# Side-chain replacements in a nanobody designed against a Roseobacter NIPSNAP family protein

Target, a NIPSNAP family containing protein from Roseobacter: MITCTVRYEIDPAKLDAFERYARFWLYKIPAMGGTHHGYHMPHEGPNDIAYCHFSFPSLAAYEDYRARMWEDAECLAAYAFATETQCIRRYDRSFTRPVLDGKTPAELGLM

Starting nanobody binder, numbered sequentially along the chain: QVQLVESGGGLVQPGRSLRLSCAASGYPLSYLVSAWYRQAPGKQRELVASINVIDGKKYADSVKGRFTISRDNGKNTVYLQMNSLKPEDTAVYYCNVARGKYWGQGTQVTVSS

Co-folded model of the target and the binder:
């Protein structure tokens, strides 16, 4: 299992637009074979930083998802929505291996 | 909890227009998928139109080009504009939000000469 973490620099005047964008992906990534772990909006600290985390079984599965995403009309509309609203100023993606690997601590024998 | 109140149904002649409204309370519709379904007597409920959280719209083939779904986030209301109505559009129309989670009571649309 591979987890993608996205750090977003957002326009704090457009938090509602960004949350609508996030809610689309919370639905769409599972519909396309991923597991979504959530979006995290600014609360205390910087007023313009958000995170999300989602996973695929492998980097190969993620690459297949990216190819299908670019052919999907709804995904293309989501990118157009972000561009039109200007809610995202910058983002970074990184990939990590999750220690839980889709299991609970109990399933790993830690409890 | 989301509460839905539908309005705008009625009896109209073929070729006329109606606008259905679904006013929501309890949660912002901009954060939910909204849809219109319809059910004719003796038939299963069918999807008519949907609008997603980023204003992406889908329509049943039978209504494309005639019906338009829209959402007014300030009024927390979703609309169905129904143009060029046909007798086969006669049904009870239901507002739905959150992908089947919340339903309105329905409003009757009858298209007859």
């Amino acid at each position: 299992m591979i987890t993608c973490t996205v750090r977003y620099e957002i326009d704090p005047a457009k938090l509602d637009a960004f949350e609508r964008y996030a809610r689309f992906w919370l639905y769409k990534i599972p519909a396309m074979g991923g597991t979504h772990h959530g979006y995290h909006m600014p609360h205390e600290g910087p007023n313009d930083i958000a995170y999300c985390h989602f996973s695929f079984p492998s980097l190969a599965a993620y690459e297949d998802y990216r190819a299908r995403m670019w052919e999907d009309a709804e995904c293309l509309a989501a990118y157009a929505f972000a561009t039109e609203t200007q809610c995202i100023r910058r983002y970074d993606r990184s990939f990590t291996r999750p220690v839980l690997d889709g299991k609970t601590p109990a399933e790993l024998g830690l409890m | 909890q989301v509460q839905l109140v539908e309005s705008g149904g009625g009896l109209v002649q073929p070729g006329r227009s109606l606008r259905l409204s679904c006013a929501a309370s309890g949660y912002p519709l901009s954060y939910l998928v909204s849809a219109w379904y319809r059910q004719a007597p003796g038939k299963q409920r069918e999807l008519v139109a949907s609008i997603n959280v980023i204003d992406g719209k889908k329509y049943a083939d039978s209504v494309k080009g005639r019906f338009t779904i829209s959402r007014d986030n300030g009024k927390n209301t979703v609309y169905l504009q129904m143009n060029s109505l046909k007798p086969e559009d006669t049904a009870v129309y239901y507002c739905n939000v959150a992908r089947g989670k919340y339903w309105g009571q329905g409003t009757q649309v009858t298209v007859s000469s």

All structures are computed and each effect reflects how a prediction model rates the interface; nothing is measured.

## 1. P28→K

With P28→K in the binder's CDR1, predicted binding is stronger than for the starting design. The proline has no stable contact with the target, whereas the lysine forms a salt bridge with target D16. This charge pairing is the likely source of the gain, and the variant becomes the incumbent, the design to beat.

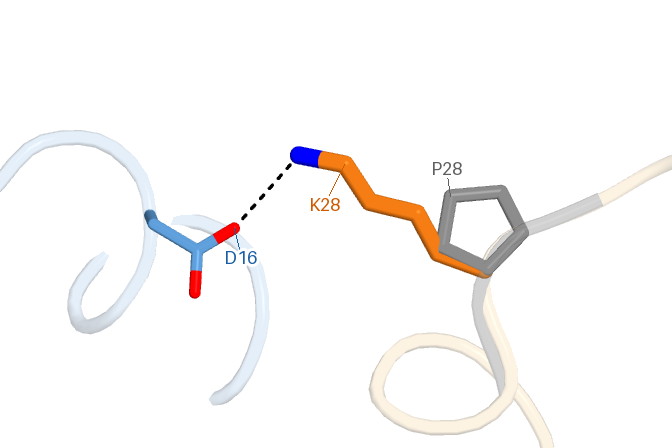
Binder P28→K near target D16, with the old side chain gray, the new one orange and target residues blue. Each close-up shows one of several predicted models, with close polar atoms joined by dashes; a bond that most other predictions lack is treated as absent in the text.

## 2. S30→G, Y31→S, V53→L

Combining S30→G and Y31→S in CDR1 with V53→L in CDR2 leaves the binder far behind in the prediction. No reliable complex emerges. In the incumbent, S30 rests against target R20, Y31 spans target D16, E19, R20 and R23, and V53 meets target R20, R23 and F24. Disturbing all three may remove too much support.

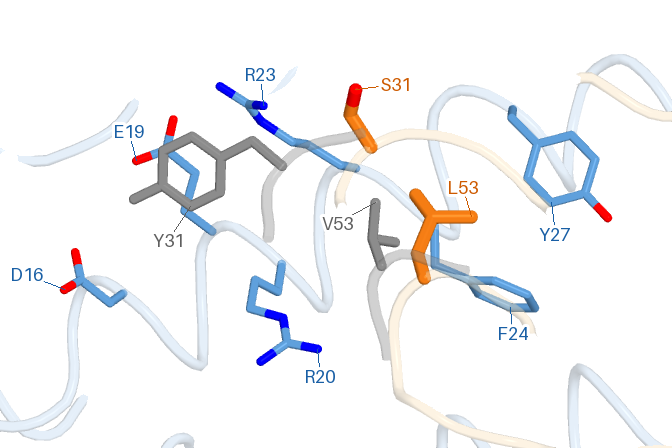
Binder Y31→S and V53→L with target D16, E19, R20, R23, F24 and Y27.

## 3. S30→G, D55→E, K58→Y

The variant carrying S30→G plus the CDR2 replacements D55→E and K58→Y is predicted to bind more weakly. E55 preserves the salt bridge to target R20, but G30 only grazes that arginine. Y58 gives up the salt bridge to target E74, and binder K28 loses its bridge to target D16. These losses cannot be weighed separately.

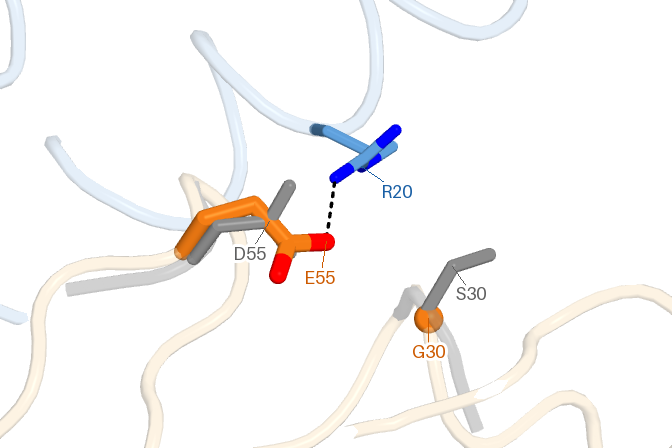
Binder D55→E and S30→G beside target R20.

## 4. Y31→L, G56→F, R99→K

Y31→L, G56→F in CDR2 and R99→K in CDR3 together come out ahead in the prediction, and all are carried forward. F56 covers target A73, E74 and A77, where glycine made no lasting contact; the small alanines plausibly leave room for a ring. L31 retains packing on target E19 and R23 and the backbone hydrogen bond to R23, but gives up the tyrosine's hydrogen bonds to D16 and E19. K99, like the arginine, lies against target Y27.

Elsewhere, binder V33 and K58 gain packing on target Y27 and E74, respectively, while the K28 salt bridge disappears. The added packing may outweigh the lost polar contacts.

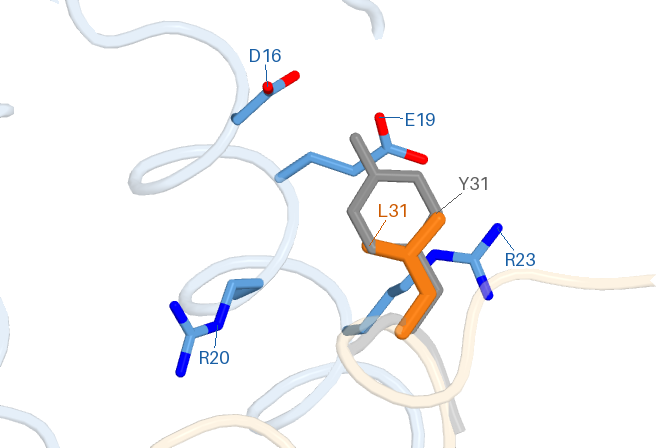
Binder Y31→L with target D16, E19, R20 and R23.

## 5. K58→T

K58→T leaves predicted binding about the same, so the incumbent stays. Threonine loses both the packing and the salt bridge with target E74, while binder N52 gains a hydrogen bond to that glutamate. The bridge appears dispensable here, perhaps because N52 compensates.

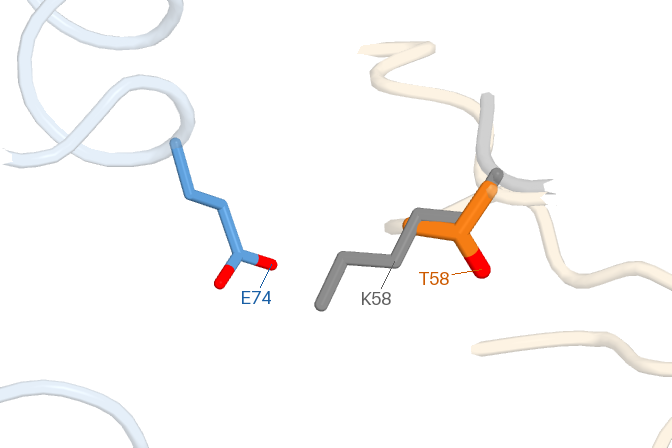
Binder K58→T beside target E74.

## 6. Y27→H, N52→D, K99→T

Predicted binding is much weaker with the binder replacements Y27→H in CDR1, N52→D in CDR2 and K99→T. H27 only brushes target R23, which the tyrosine hydrogen-bonded and packed against. Position 52 remains peripheral. Target Y27 loses its packing with both position 99 and binder V33, and uncovering this ring may contribute to the drop.

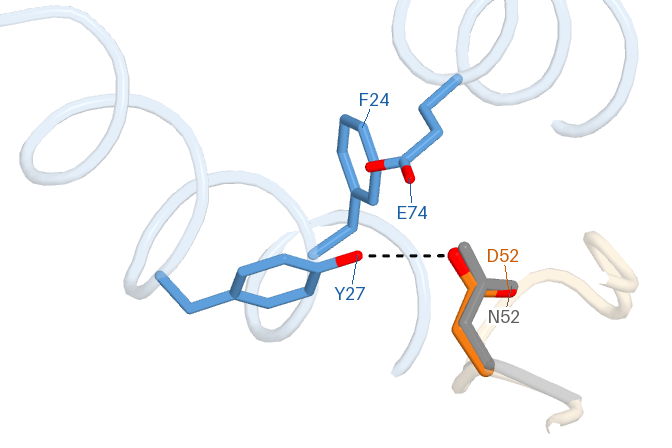
Binder N52→D with target F24, Y27 and E74.

## 7. S30→Q, V33→W, I54→M

S30→Q and V33→W in CDR1, with I54→M in CDR2, fall far behind in the prediction. The model finds no dependable placement for the binder. The incumbent's S30 makes little contact, but V33 sits against target Y27, and I54 fills a hydrophobic patch of target F24, A77, A78 and F81. A bulky tryptophan or a more flexible methionine could upset these fits.

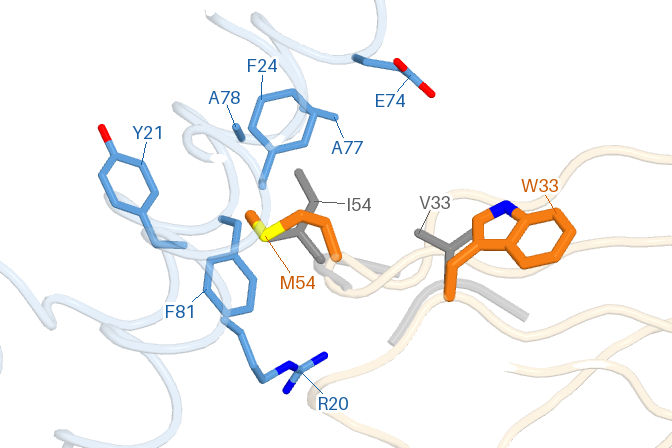
Binder I54→M and V33→W with target R20, Y21, F24, E74, A77, A78 and F81.

## 8. Y27→S, S30→R, K58→G

With Y27→S, S30→R and K58→G, the nanobody is predicted to bind much more weakly. R30 adds packing on target D16 and R20 and a salt bridge to D16, and binder N52 gains a hydrogen bond to target E74. However, S27 and G58 leave the interface, and binder L31 and V33 lose their packing on target E19 and Y27. The new contacts apparently cannot offset such widespread losses.

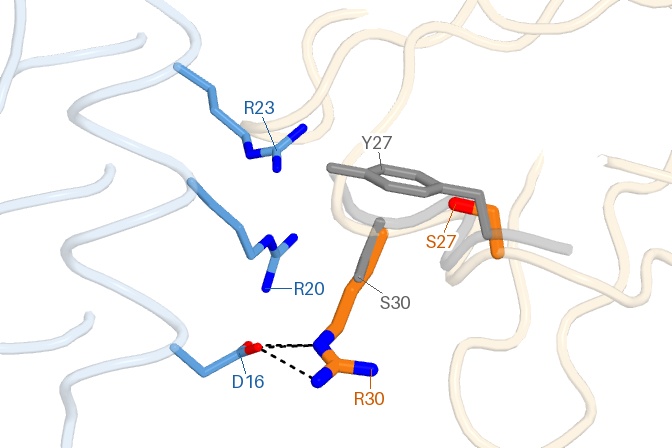
Binder S30→R and Y27→S with target D16, R20 and R23.

## 9. S30→R, I54→E, K58→Q

Joining S30→R with I54→E and K58→Q makes predicted binding far weaker. No trustworthy pose is available for reading new contacts. In the incumbent's arrangement, E54 would bring a charge into the nonpolar patch around target F24 and F81, and Q58 could not form a salt bridge with target E74. Burying that charge is a plausible cause, though it is not isolated.

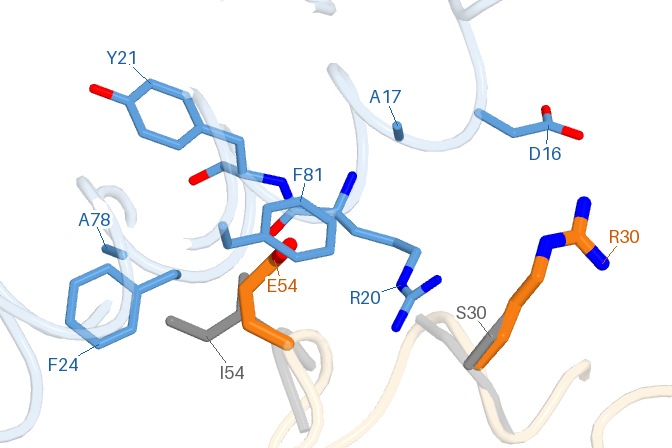
Binder I54→E and S30→R laid onto the incumbent's pose, with target D16, A17, R20, Y21, F24, A78 and F81.

## 10. Y27→M, V33→N, K99→R

The binder replacements Y27→M, V33→N and K99→R finish roughly level in the prediction and are not kept. M27 loses contact with target R23. Both N33 and R99 pack against target Y27, and N33 adds a hydrogen bond to it. The binder's Y27 therefore seems replaceable, at least when the target's tyrosine stays well engaged.

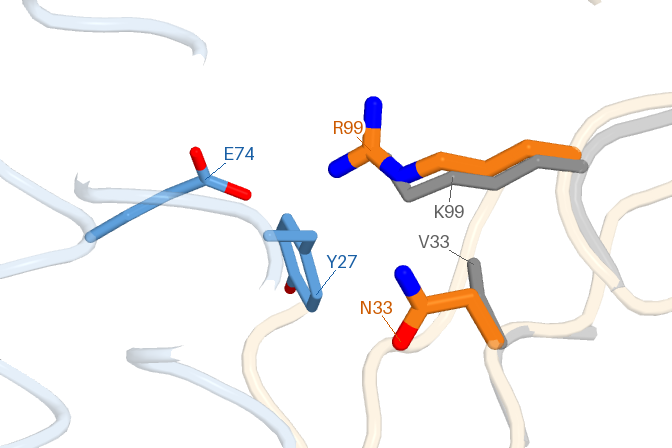
Binder V33→N and K99→R with target Y27 and E74.

## 11. S30→L, L31→E, V53→Y

The combination of S30→L, L31→E and V53→Y is predicted to bind far more weakly. L30 packs against target R20, and Y53 extends the valine's contacts to target Y27. E31 forms a salt bridge with target R23 but loses the backbone hydrogen bond to it and the packing on E19. Binder Y27 and V33 also lose their contacts, suggesting that the new side chains unsettle CDR1.

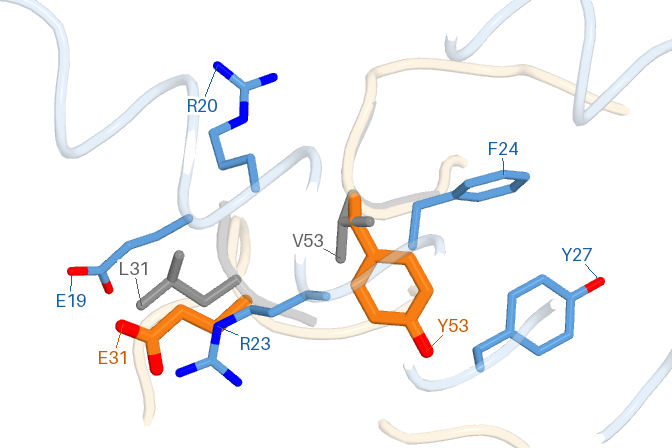
Binder V53→Y and L31→E with target E19, R20, R23, F24 and Y27.

## 12. N52→D

N52→D alone makes little difference to predicted binding and is not adopted. The asparagine only skims target F24, Y27 and E74. The aspartate hydrogen-bonds to target Y27, and binder V53 gains packing there, but repulsion from nearby target E74 may cancel the benefit. This replacement by itself is thus unlikely to explain variant 6.

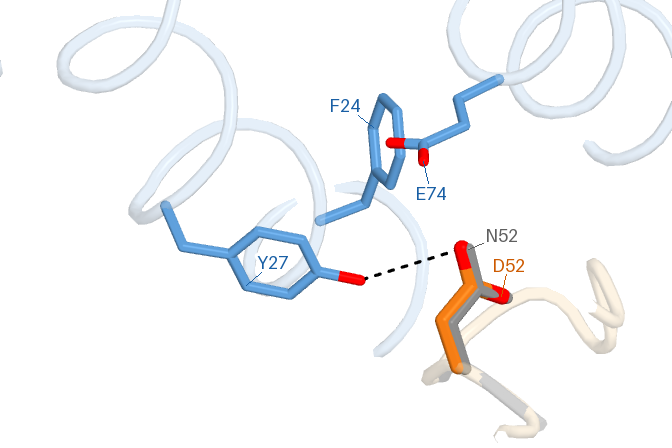
Binder N52→D with target F24, Y27 and E74.

## 13. L31→Y, V53→I, D55→G

Predicted binding is weaker with L31→Y, V53→I and D55→G. Y31 regains a hydrogen bond to target D16 but lacks the backbone bond to R23. I53 trades packing on target F24 for R20 and Y27, G55 abandons the salt bridge to R20, and binder Y27 stops packing on target R23. New links from binder K28 to target D16 and binder N52 to target E74 apparently do not compensate.

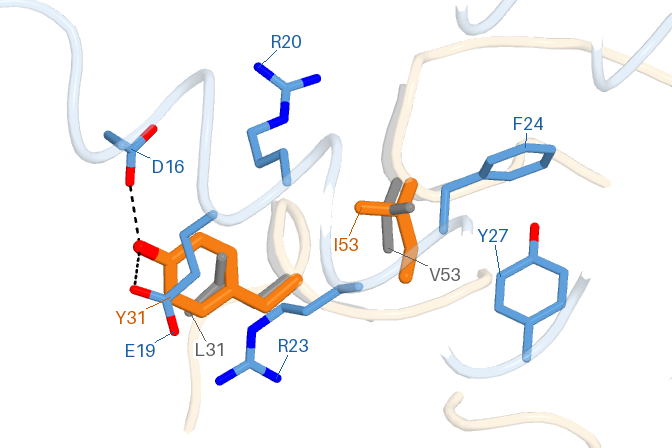
Binder L31→Y and V53→I with target D16, E19, R20, R23, F24 and Y27.

## 14. L31→Y, V53→M, K58→H

L31→Y, V53→M and K58→H give an approximate tie in the prediction, leaving the incumbent in place. Y31 hydrogen-bonds to target D16 and E19, and the binder's K28 bridge returns. H58 loses target E74, and binder V33 loses target Y27. M53 reaches that tyrosine while retaining target F24. This retention, along with the intact D55, may explain the difference from variant 13.

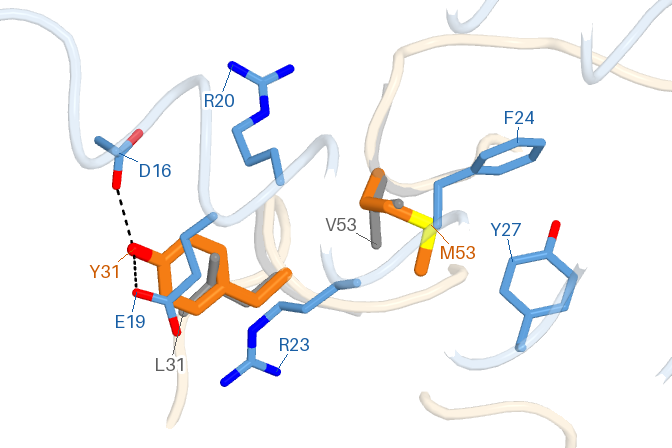
Binder L31→Y and V53→M with target D16, E19, R20, R23, F24 and Y27.

## 15. S30→D, K57→E, A98→G

With S30→D, K57→E in CDR2 and A98→G in CDR3, the binder is predicted to bind more tightly, and it becomes the incumbent. D30 packs against target R20, which serine hardly reached, and binder N52 gains a hydrogen bond to target E74. An acidic residue may suit the arginine, although no salt bridge appears. Positions 57 and 98 have no stable target contact before or after, so any contribution from them is unexplained.

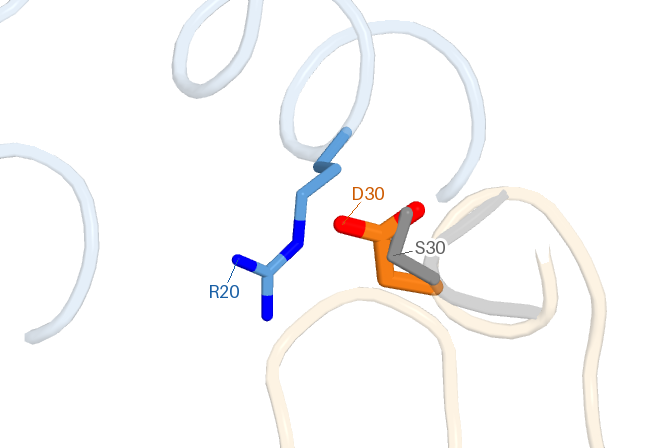
Binder S30→D beside target R20.

## 16. V53→I

On its own, V53→I comes out behind in the prediction. The backbone hydrogen bond to target R20 survives, but packing again shifts from target F24 to R20 and Y27, and binder L31 loses target E19. The extra methyl group seems to fit poorly here, which may also account for some of the decline in variant 13.

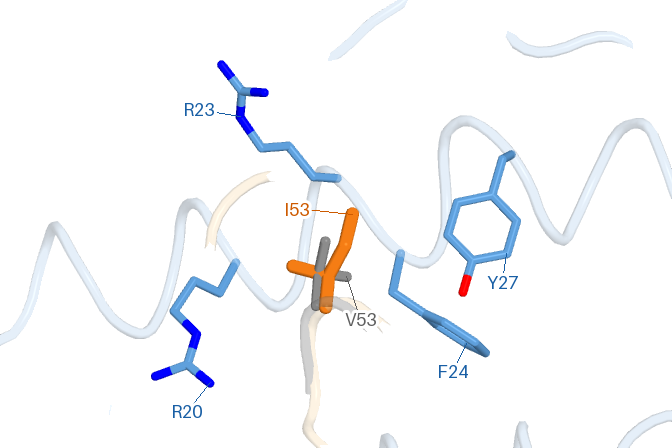
Binder V53→I with target R20, R23, F24 and Y27.

## 17. F56→M

Predicted binding is much weaker after F56→M. Methionine still touches target A73 and E74 but misses A77, and binder N52 loses its hydrogen bond to E74. The broad, rigid ring probably covers this helical surface better than a flexible chain does.

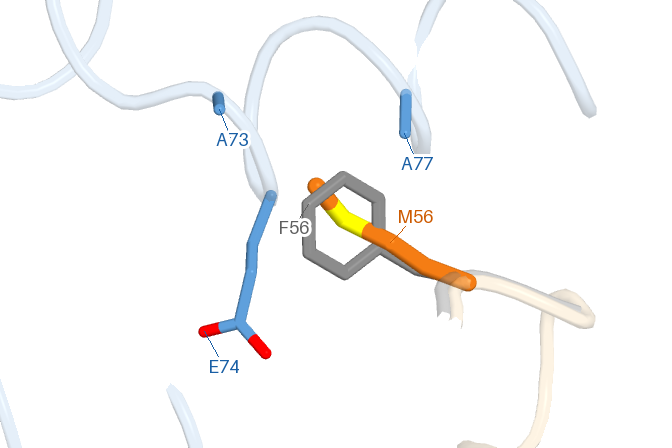
Binder F56→M with target A73, E74 and A77.

## What the predictions favor

The best design is variant 15, carrying P28→K, S30→D, Y31→L, G56→F, K57→E, A98→G and R99→K. Its interface is confidently modelled, and it is predicted to bind far more tightly than the start.

Final sequence: QVQLVESGGGLVQPGRSLRLSCAASGYKLDLLVSAWYRQAPGKQRELVASINVIDFEKYADSVKGRFTISRDNGKNTVYLQMNSLKPEDTAVYYCNVGKGKYWGQGTQVTVSS

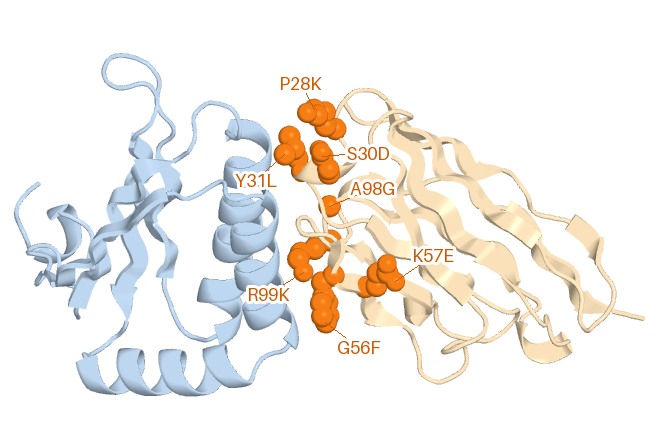
The final complex, with the target pale blue, the binder pale orange and side chains that differ from the start as orange spheres.

The predictions favor a hydrophobic CDR2 against the target's helices. Single replacements support phenylalanine over methionine at binder position 56, covering target A73, E74 and A77, and valine over isoleucine at 53, against target R23 and F24. Binder I54 occupies the patch of target F24, A77, A78 and F81, although it is only ever replaced alongside other residues.

Around this core, the favored design meets target R20 with acidic D30 and D55, despite the like charge of framework R71 nearby. It places L31 against target E19 and R23, and V33 and K99 against target Y27. Lysine at binder position 28 helps initially, but its salt bridge is absent from the final interface, and the bridge from binder K58 appears optional.

The predictions discourage removing the ring at 56, substituting isoleucine at 53 and, less certainly, placing a charge at 54 or stripping several CDR1 contacts at once. They favor preserving the packing, since variants that gain a salt bridge while losing several other contacts still fall behind.